The target is the addiction module toxin RelE.

Target sequence: MRVEYDPDFLKQLKKLDVRIRNRFKKVIIIFSKDPNNSVLNNHKLKDEWVGYRSIDVTNDYRAIYEEVKVGNETFAYFSAFGTHEELYSSIN

Starting nanobody, numbered sequentially along the chain: QVQLVESGGGLVQAGGSLRLSCAASGFTILFLAMYWYRQAPGKEREWVAAITFSGDEIEYADSVKGRFTISRDNAKNTVYLQMNSLKPEDTAVYYCYVNKQNKYWGQGTQVTVSA

Here is the predicted structure of the unmutated complex.
């Protein structure tokens, strides 16, 4: 699975503790080889995130992406990174 | 500066049609899901429709399914909501919304459906 990143996703990742960034680097290698690997807990999202998927990076940190289809190719576009609470707070 | 600007609202008789537009600026809608919400007087804001980048996943609230159609023109950085068979209960301010690292709302456009 080829991966691409939203600029704001990358800005968020740069602000975080190096331990979290290093964990993401390991997780994305697993994801690129097999996005269905069970350790990722890869699943479709609902409600305010309909159309997106989530993977686990740590016990609390998640990376959110869309499967983008262009011609015969599919790639993952990562657009949000945060804790479960940060990402799934109510729309207001 | 990220902006979403809705347009196309107005007054229409029940059974009529309107087409809403949402122009995005300061970011591209490429590779992002886009959403319409609405808020009637005295009610909480409610989800109406969602569309993925490829358009292969489109969802509607049950109250509008079969009457409303969400679409997008990625080259124009714009999302649309075609509203047919309008009812008085569709009267609301309609908002465009994007959910990414940050959440962004448009200013809204008023839709009023008279009996």
């Amino acid at each position: 699975m080829r991966v691409e990143y939203d600029p704001d996703f990358l800005k968020q990742l740069k602000k975080l503790d190096v331990r979290i960034r290093n964990r993401f680097k390991k997780v994305i290698i697993i994801f690129s080889k097999d996005p269905n690997n069970s350790v990722l807990n890869n699943h479709k999202l609902k409600d305010e995130w309909v159309g997106y998927r989530s993977i686990d990076v740590t016990n609390d940190y998640r990376a959110i992406y869309e499967e983008v289809k262009v011609g015969n190719e599919t790639f993952a576009y990562f657009s949000a990174f945060g804790t479960h609470e940060e990402l799934y707070s109510s729309i207001n | 500066q990220v902006q979403l600007v809705e347009s196309g609202g107005g007054l229409v008789q029940a059974g009529g049609s309107l087409r809403l537009s949402c122009a995005a600026s300061g970011f591209t809608i490429l590779f992002l899901a886009m959403y319409w919400y609405r808020q009637a007087p005295g009610k909480e804001r409610e989800w109406v429709a969602a569309i993925t980048f490829s358009g292969d996943e489109i969802e509607y609230a049950d109250s509008v399914k079969g009457r409303f159609t969400i679409s997008r023109d990625n080259a124009k950085n714009t999302v649309y909501l075609q509203m047919n068979s309008l009812k008085p209960e569709d009267t609301a301010v309609y908002y465009c919304y994007v959910n990414k690292q940050n959440k962004y709302w448009g200013q809204g456009t008023q839709v009023t459906v008279s009996a």

Nothing here was measured: every structure and every effect on binding comes from a computed prediction.

Is the nanobody mutant L32->N predicted to bind RelE more weakly than the starting design, or more strongly? Far more weakly, the prediction says. In CDR1, L32 only grazes the target's D6, Y52, E66, Y77 and S79, and asparagine grazes just Y52 and E66. Elsewhere, the binder's Y35 loses its packing against target E48, and its Q101 loses contact with target D8 and a backbone hydrogen bond to S79. The leucine may help seat its neighbours here, and it stays.

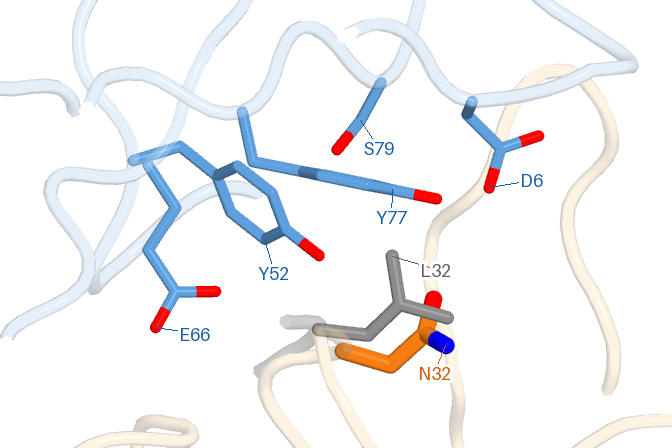
L32->N near target D6, Y52, E66, Y77 and S79, with the old side chain gray, the new one orange and target residues blue. Here and below, any dashes link polar atoms that lie close in one sampled model; some don't hold up in repeat predictions, and the text doesn't count them.

Is I29->N expected to gain or lose affinity? It is predicted to gain. I29, also in CDR1, has no steady contact, whereas asparagine lies against Y77 on a target strand and hydrogen-bonds to it. Binder T28 also settles against target P7, although binder T52 leaves target E66. An amide suits a tyrosine's hydroxyl, which plausibly explains the gain. This mutant becomes the current lead.

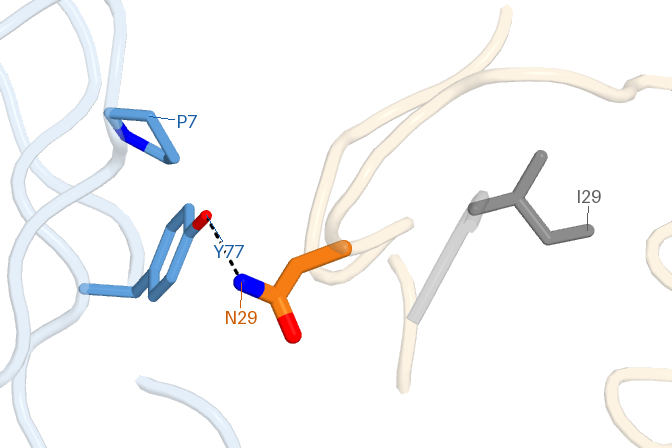
I29->N with target P7 and Y77, the old binder overlaid on the new pose.

Is it true that K100->Y would impair recognition of the target? True, and severely so in the prediction. K100 in CDR3 forms salt bridges with the target's D6 and D8. Tyrosine has no positive charge to offer these acids and finds no lasting contact, so the lead keeps its lysine.

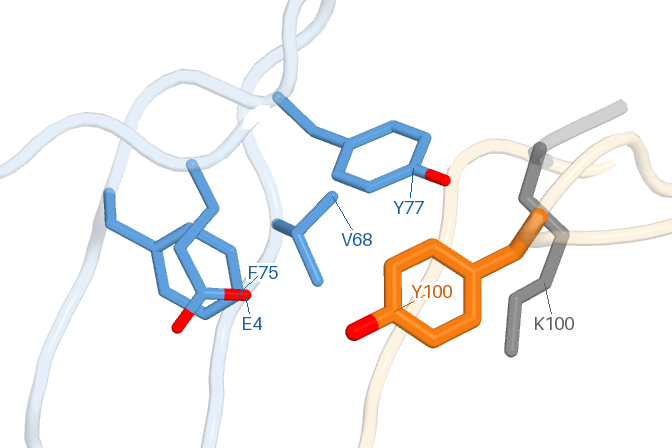
K100->Y with target E4, V68, F75 and Y77, the old binder overlaid on the new pose.

Is K100->V predicted to bind more weakly than the current lead, or more strongly? More weakly, as modelled. Valine gives up both salt bridges and merely brushes target W49, Y52, S79 and A80, while binder A33 loses its backbone hydrogen bond to target E66. A small neutral residue falls short as a large one does, suggesting that the charge matters. K100 stays.

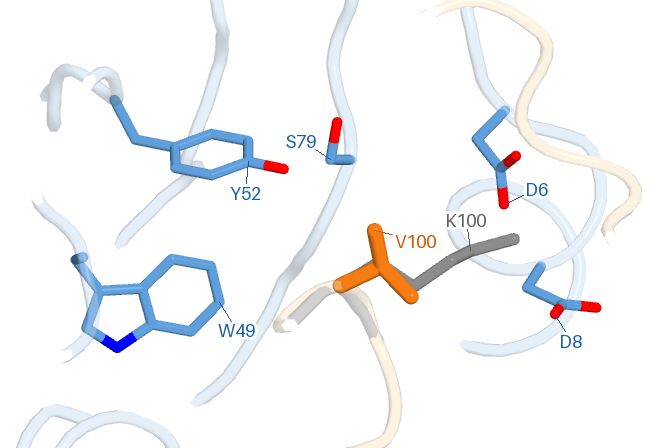
K100->V with target D6, D8, W49, Y52 and S79.

Does F31->M/F53->M stand to gain or lose predicted affinity? A loss is expected. F31 in CDR1 rests on a hydrophobic patch formed by target V68, F75 and Y77, which methionine fails to hold. In CDR2, M53 preserves the phenylalanine's backbone hydrogen bond to target E66 and its contact with V68. Binder K103 gains contact with target S90, but binder A33 loses a hydrogen bond to target Y52. The missing ring at 31 is the likelier cause, though neither swap is tested alone. Both are dropped.

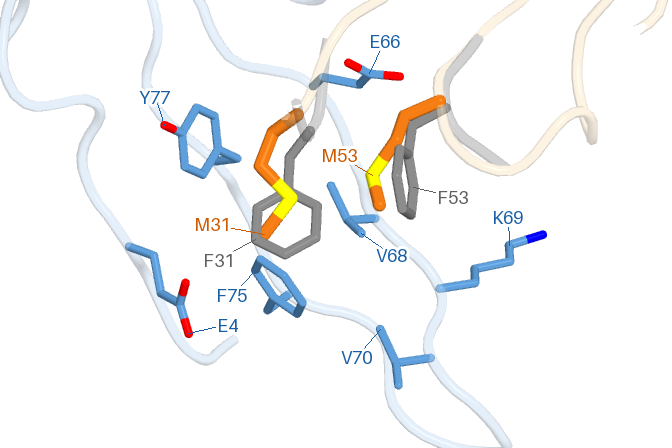
F31->M/F53->M with target E4, E66, V68, K69, V70, F75 and Y77.

Would F53->Y/N99->R impair recognition? No, recognition is predicted to improve. Y53 makes the same contacts as F53. In CDR3, arginine trades N99's hydrogen bond to the backbone of target E48 for a salt bridge with that residue, while keeping the contact with W49 and the backbone bond to Y52. Binder Q101 slips off target D8. The new charge pair is an appealing explanation, but the two swaps cannot be credited separately. Both enter the current lead.

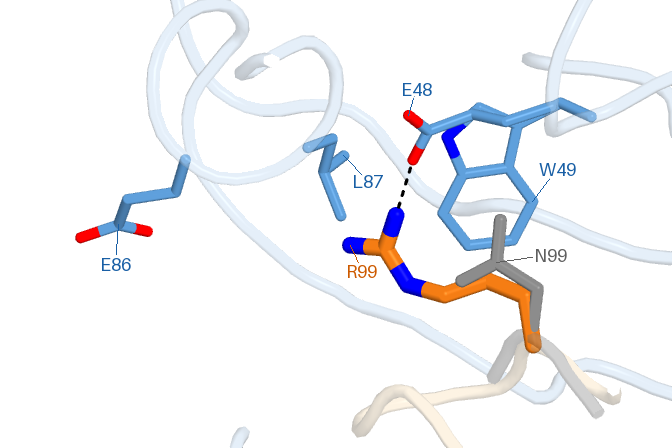
N99->R with target E48, W49, E86 and L87.

Is L32->N, made on this lead, expected to bind more weakly or more strongly? More strongly, by the prediction. Both side chains only skim target Y52 and E66. Binder Q101 regains target D8, while binder K100 lets go of D8 and keeps D6. These contacts do not explain why a swap so costly at the start helps now; its effect apparently depends on the changes made since. N32 is carried forward.

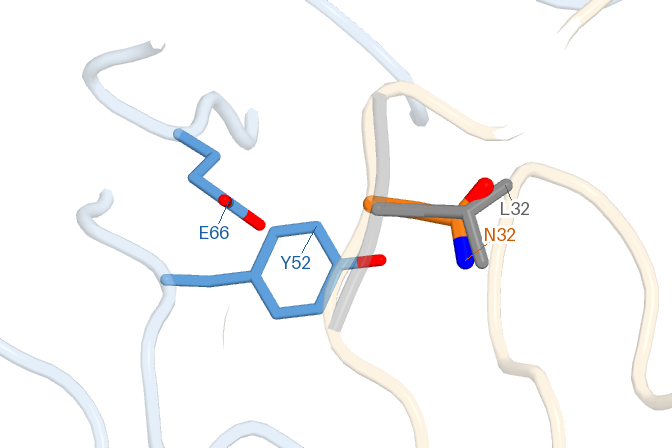
L32->N with target Y52 and E66.

Is T28->Y expected to gain or lose affinity? Likely neither; predicted affinity holds. Threonine and tyrosine at this CDR1 position both lean on P7 in a target helix, and the larger ring finds no further partner. The lead retains T28.

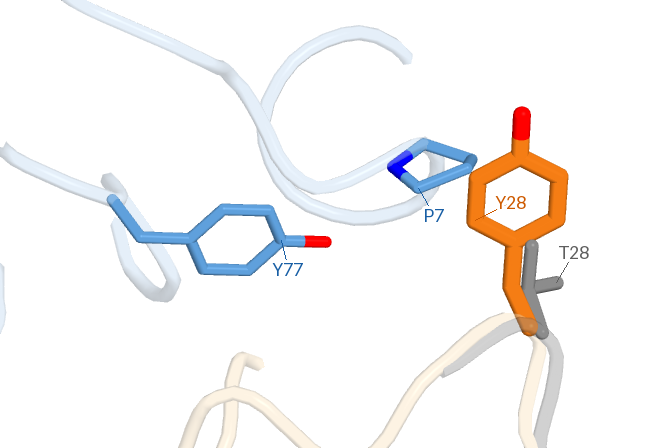
T28->Y with target P7 and Y77.

Is it true that N29->I would impair recognition? True, the modelled loss is large. Restoring isoleucine removes the hydrogen bond and packing with target Y77. The binder's T28, A33 and A50 lose their contacts with target P7, E66 and V50, respectively. New contacts from binder Y53 to target E66 and K69, and from binder R99 to target E86, evidently do not compensate. N29 stays, now favored in two backgrounds.

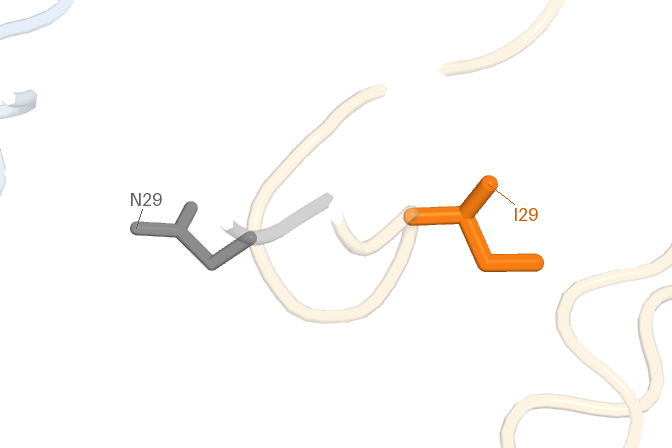
N29->I, with the old binder overlaid on the new pose and no target residue near enough to draw.

Is Y35->F predicted to bind more weakly than the current lead, or more strongly? More weakly, as computed. Y35, just past CDR1, hydrogen-bonds to the backbone of E48 and V50 in a target loop, and nestles against both and Y52. Phenylalanine keeps the packing but lacks the hydroxyl for those bonds, the probable source of the loss. Binder S54 also loses its bond to the backbone of target K69. The swap is not kept.

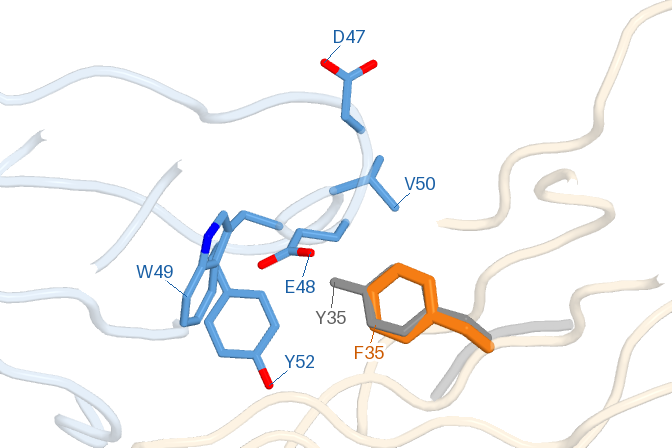
Y35->F with target D47, E48, W49, V50 and Y52.

Does Y35->R gain or lose modelled affinity? It is computed to lose. Arginine keeps both hydrogen bonds but lies against target W49 instead of E48, V50 and Y52, and binder A50 parts from target V50. Taken with the phenylalanine mutant, this suggests that the site needs both the ring and a hydrogen-bond donor. Y35 remains.

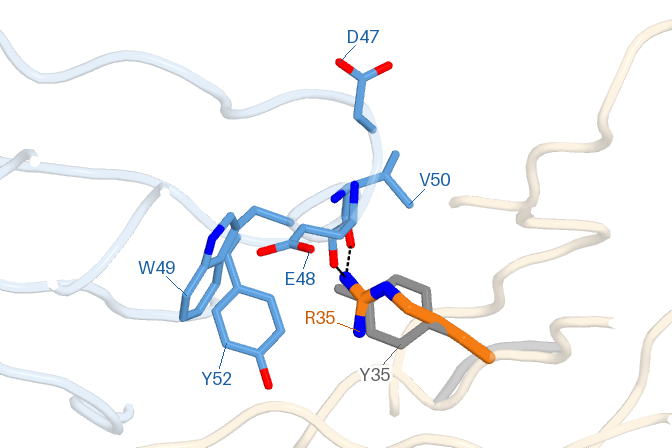
Y35->R with target D47, E48, W49, V50 and Y52.

Would A50->I impair recognition? Yes, according to the prediction. Alanine and isoleucine at this CDR2 position both touch target V50, and binder Y104 even gains a hydrogen bond to target D8. The contacts leave the loss unexplained, though a branched side chain may crowd the spot. The lead keeps A50.

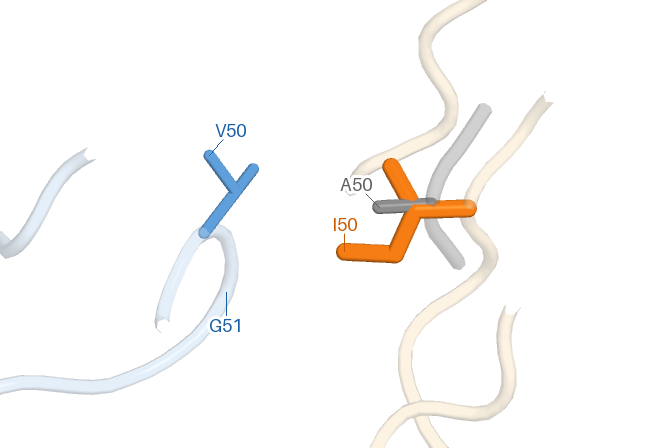
A50->I with target V50 and G51.

Is K100->Y, made on the current lead, expected to bind more weakly or more strongly? Far more weakly, it is predicted. This time the ring reaches target D6, D8 and S79, but the salt bridge to D6 is gone. Binder N29 loses its hydrogen bond to target Y77, and binder T52 and Y53 lose their hold on target E66. Packing seems a poor substitute for charge here, and K100 stays.

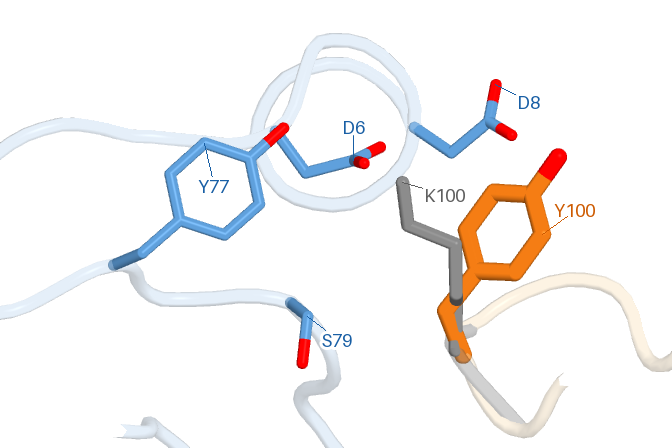
K100->Y with target D6, D8, Y77 and S79.

Is F31->S/A50->Q predicted to gain or lose affinity? A large loss is expected. Serine abandons target V68, F75 and Y77 for a hydrogen bond to E66, while Q50 touches target V50 as alanine does. The binder's N29 and A33 lose hydrogen bonds to target Y77 and E66, and its T52 leaves target G51. Uncovering the hydrophobic patch probably hurts, but the extra bulk at 50 may contribute. Neither swap is kept.

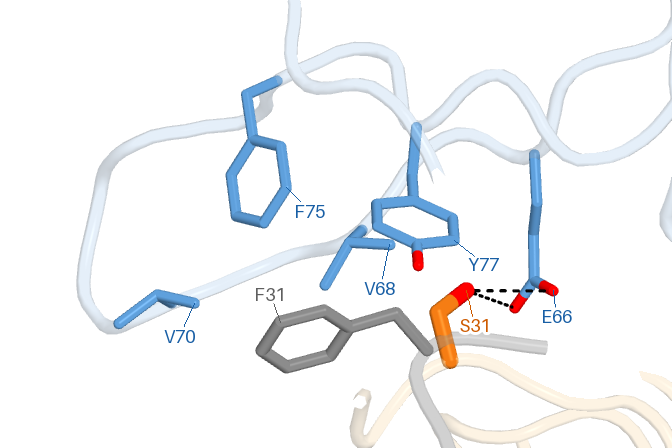
F31->S with target E66, V68, V70, F75 and Y77.

Is it true that Y35->R/Y53->K would impair recognition? True, and heavily in the prediction. R35 keeps its hydrogen bonds and the contact with target E48, but loses the packing against V50 and Y52. K53 gives up target V68 and the backbone bond to E66, which it now only brushes. Binder Y97 gains a bond to target E48, while binder N29, T52 and S54 each lose an interaction. The drop exceeds that of Y35->R alone, suggesting that lysine adds to the harm. The lead is unchanged.

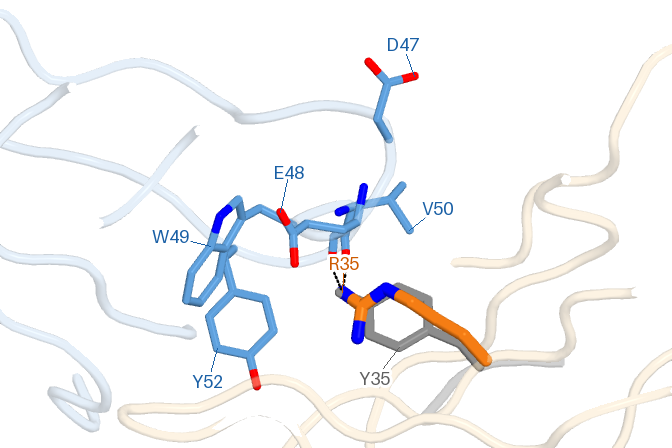
Y35->R with target D47, E48, W49, V50 and Y52.

Is D56->Y expected to bind more weakly than the current lead, or more strongly? Probably neither; the two are predicted to be roughly equal. D56 in CDR2 forms a salt bridge with target K69, and tyrosine lies against that lysine instead, perhaps an even trade. D56 stays.

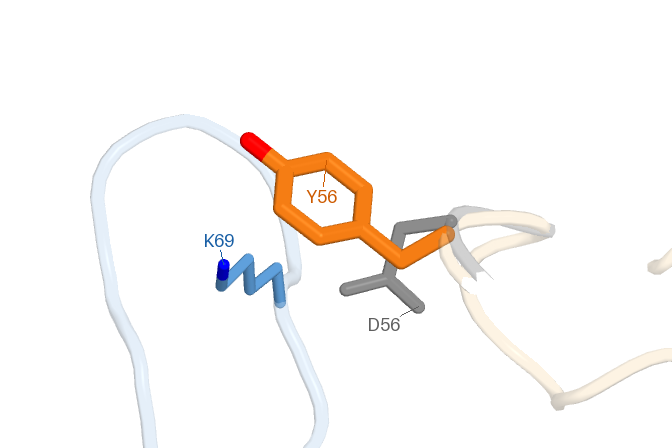
D56->Y with target K69.

The best design overall carries I29->N/L32->N/F53->Y/N99->R. It has a confidently modelled interface and is predicted to bind far better than the start.

Final sequence: QVQLVESGGGLVQAGGSLRLSCAASGFTNLFNAMYWYRQAPGKEREWVAAITYSGDEIEYADSVKGRFTISRDNAKNTVYLQMNSLKPEDTAVYYCYVRKQNKYWGQGTQVTVSA

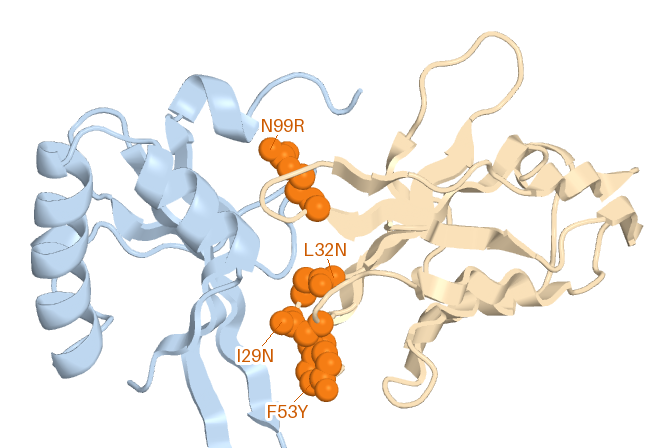
The final complex, with the target pale blue, the binder pale orange and side chains that differ from the start as orange spheres.

The predictions favor a binder with asparagine at 29 to bond with target Y77, tyrosine at 35 to both contact and hydrogen-bond the target loop around E48 and V50, and lysine at 100 facing the target's acidic D6 and D8. With less certainty, because these positions change only in paired swaps, they favor phenylalanine at 31 over target V68, F75 and Y77, an aromatic residue at 53 beside target V68, and arginine at 99 opposite target E48. Binder positions 28 and 56 tolerate tyrosine, while asparagine at 32 helps only in the later background. The predictions disfavor a neutral residue at 100, isoleucine at 29, added bulk at 50, and the loss of either the ring or the hydroxyl at 35.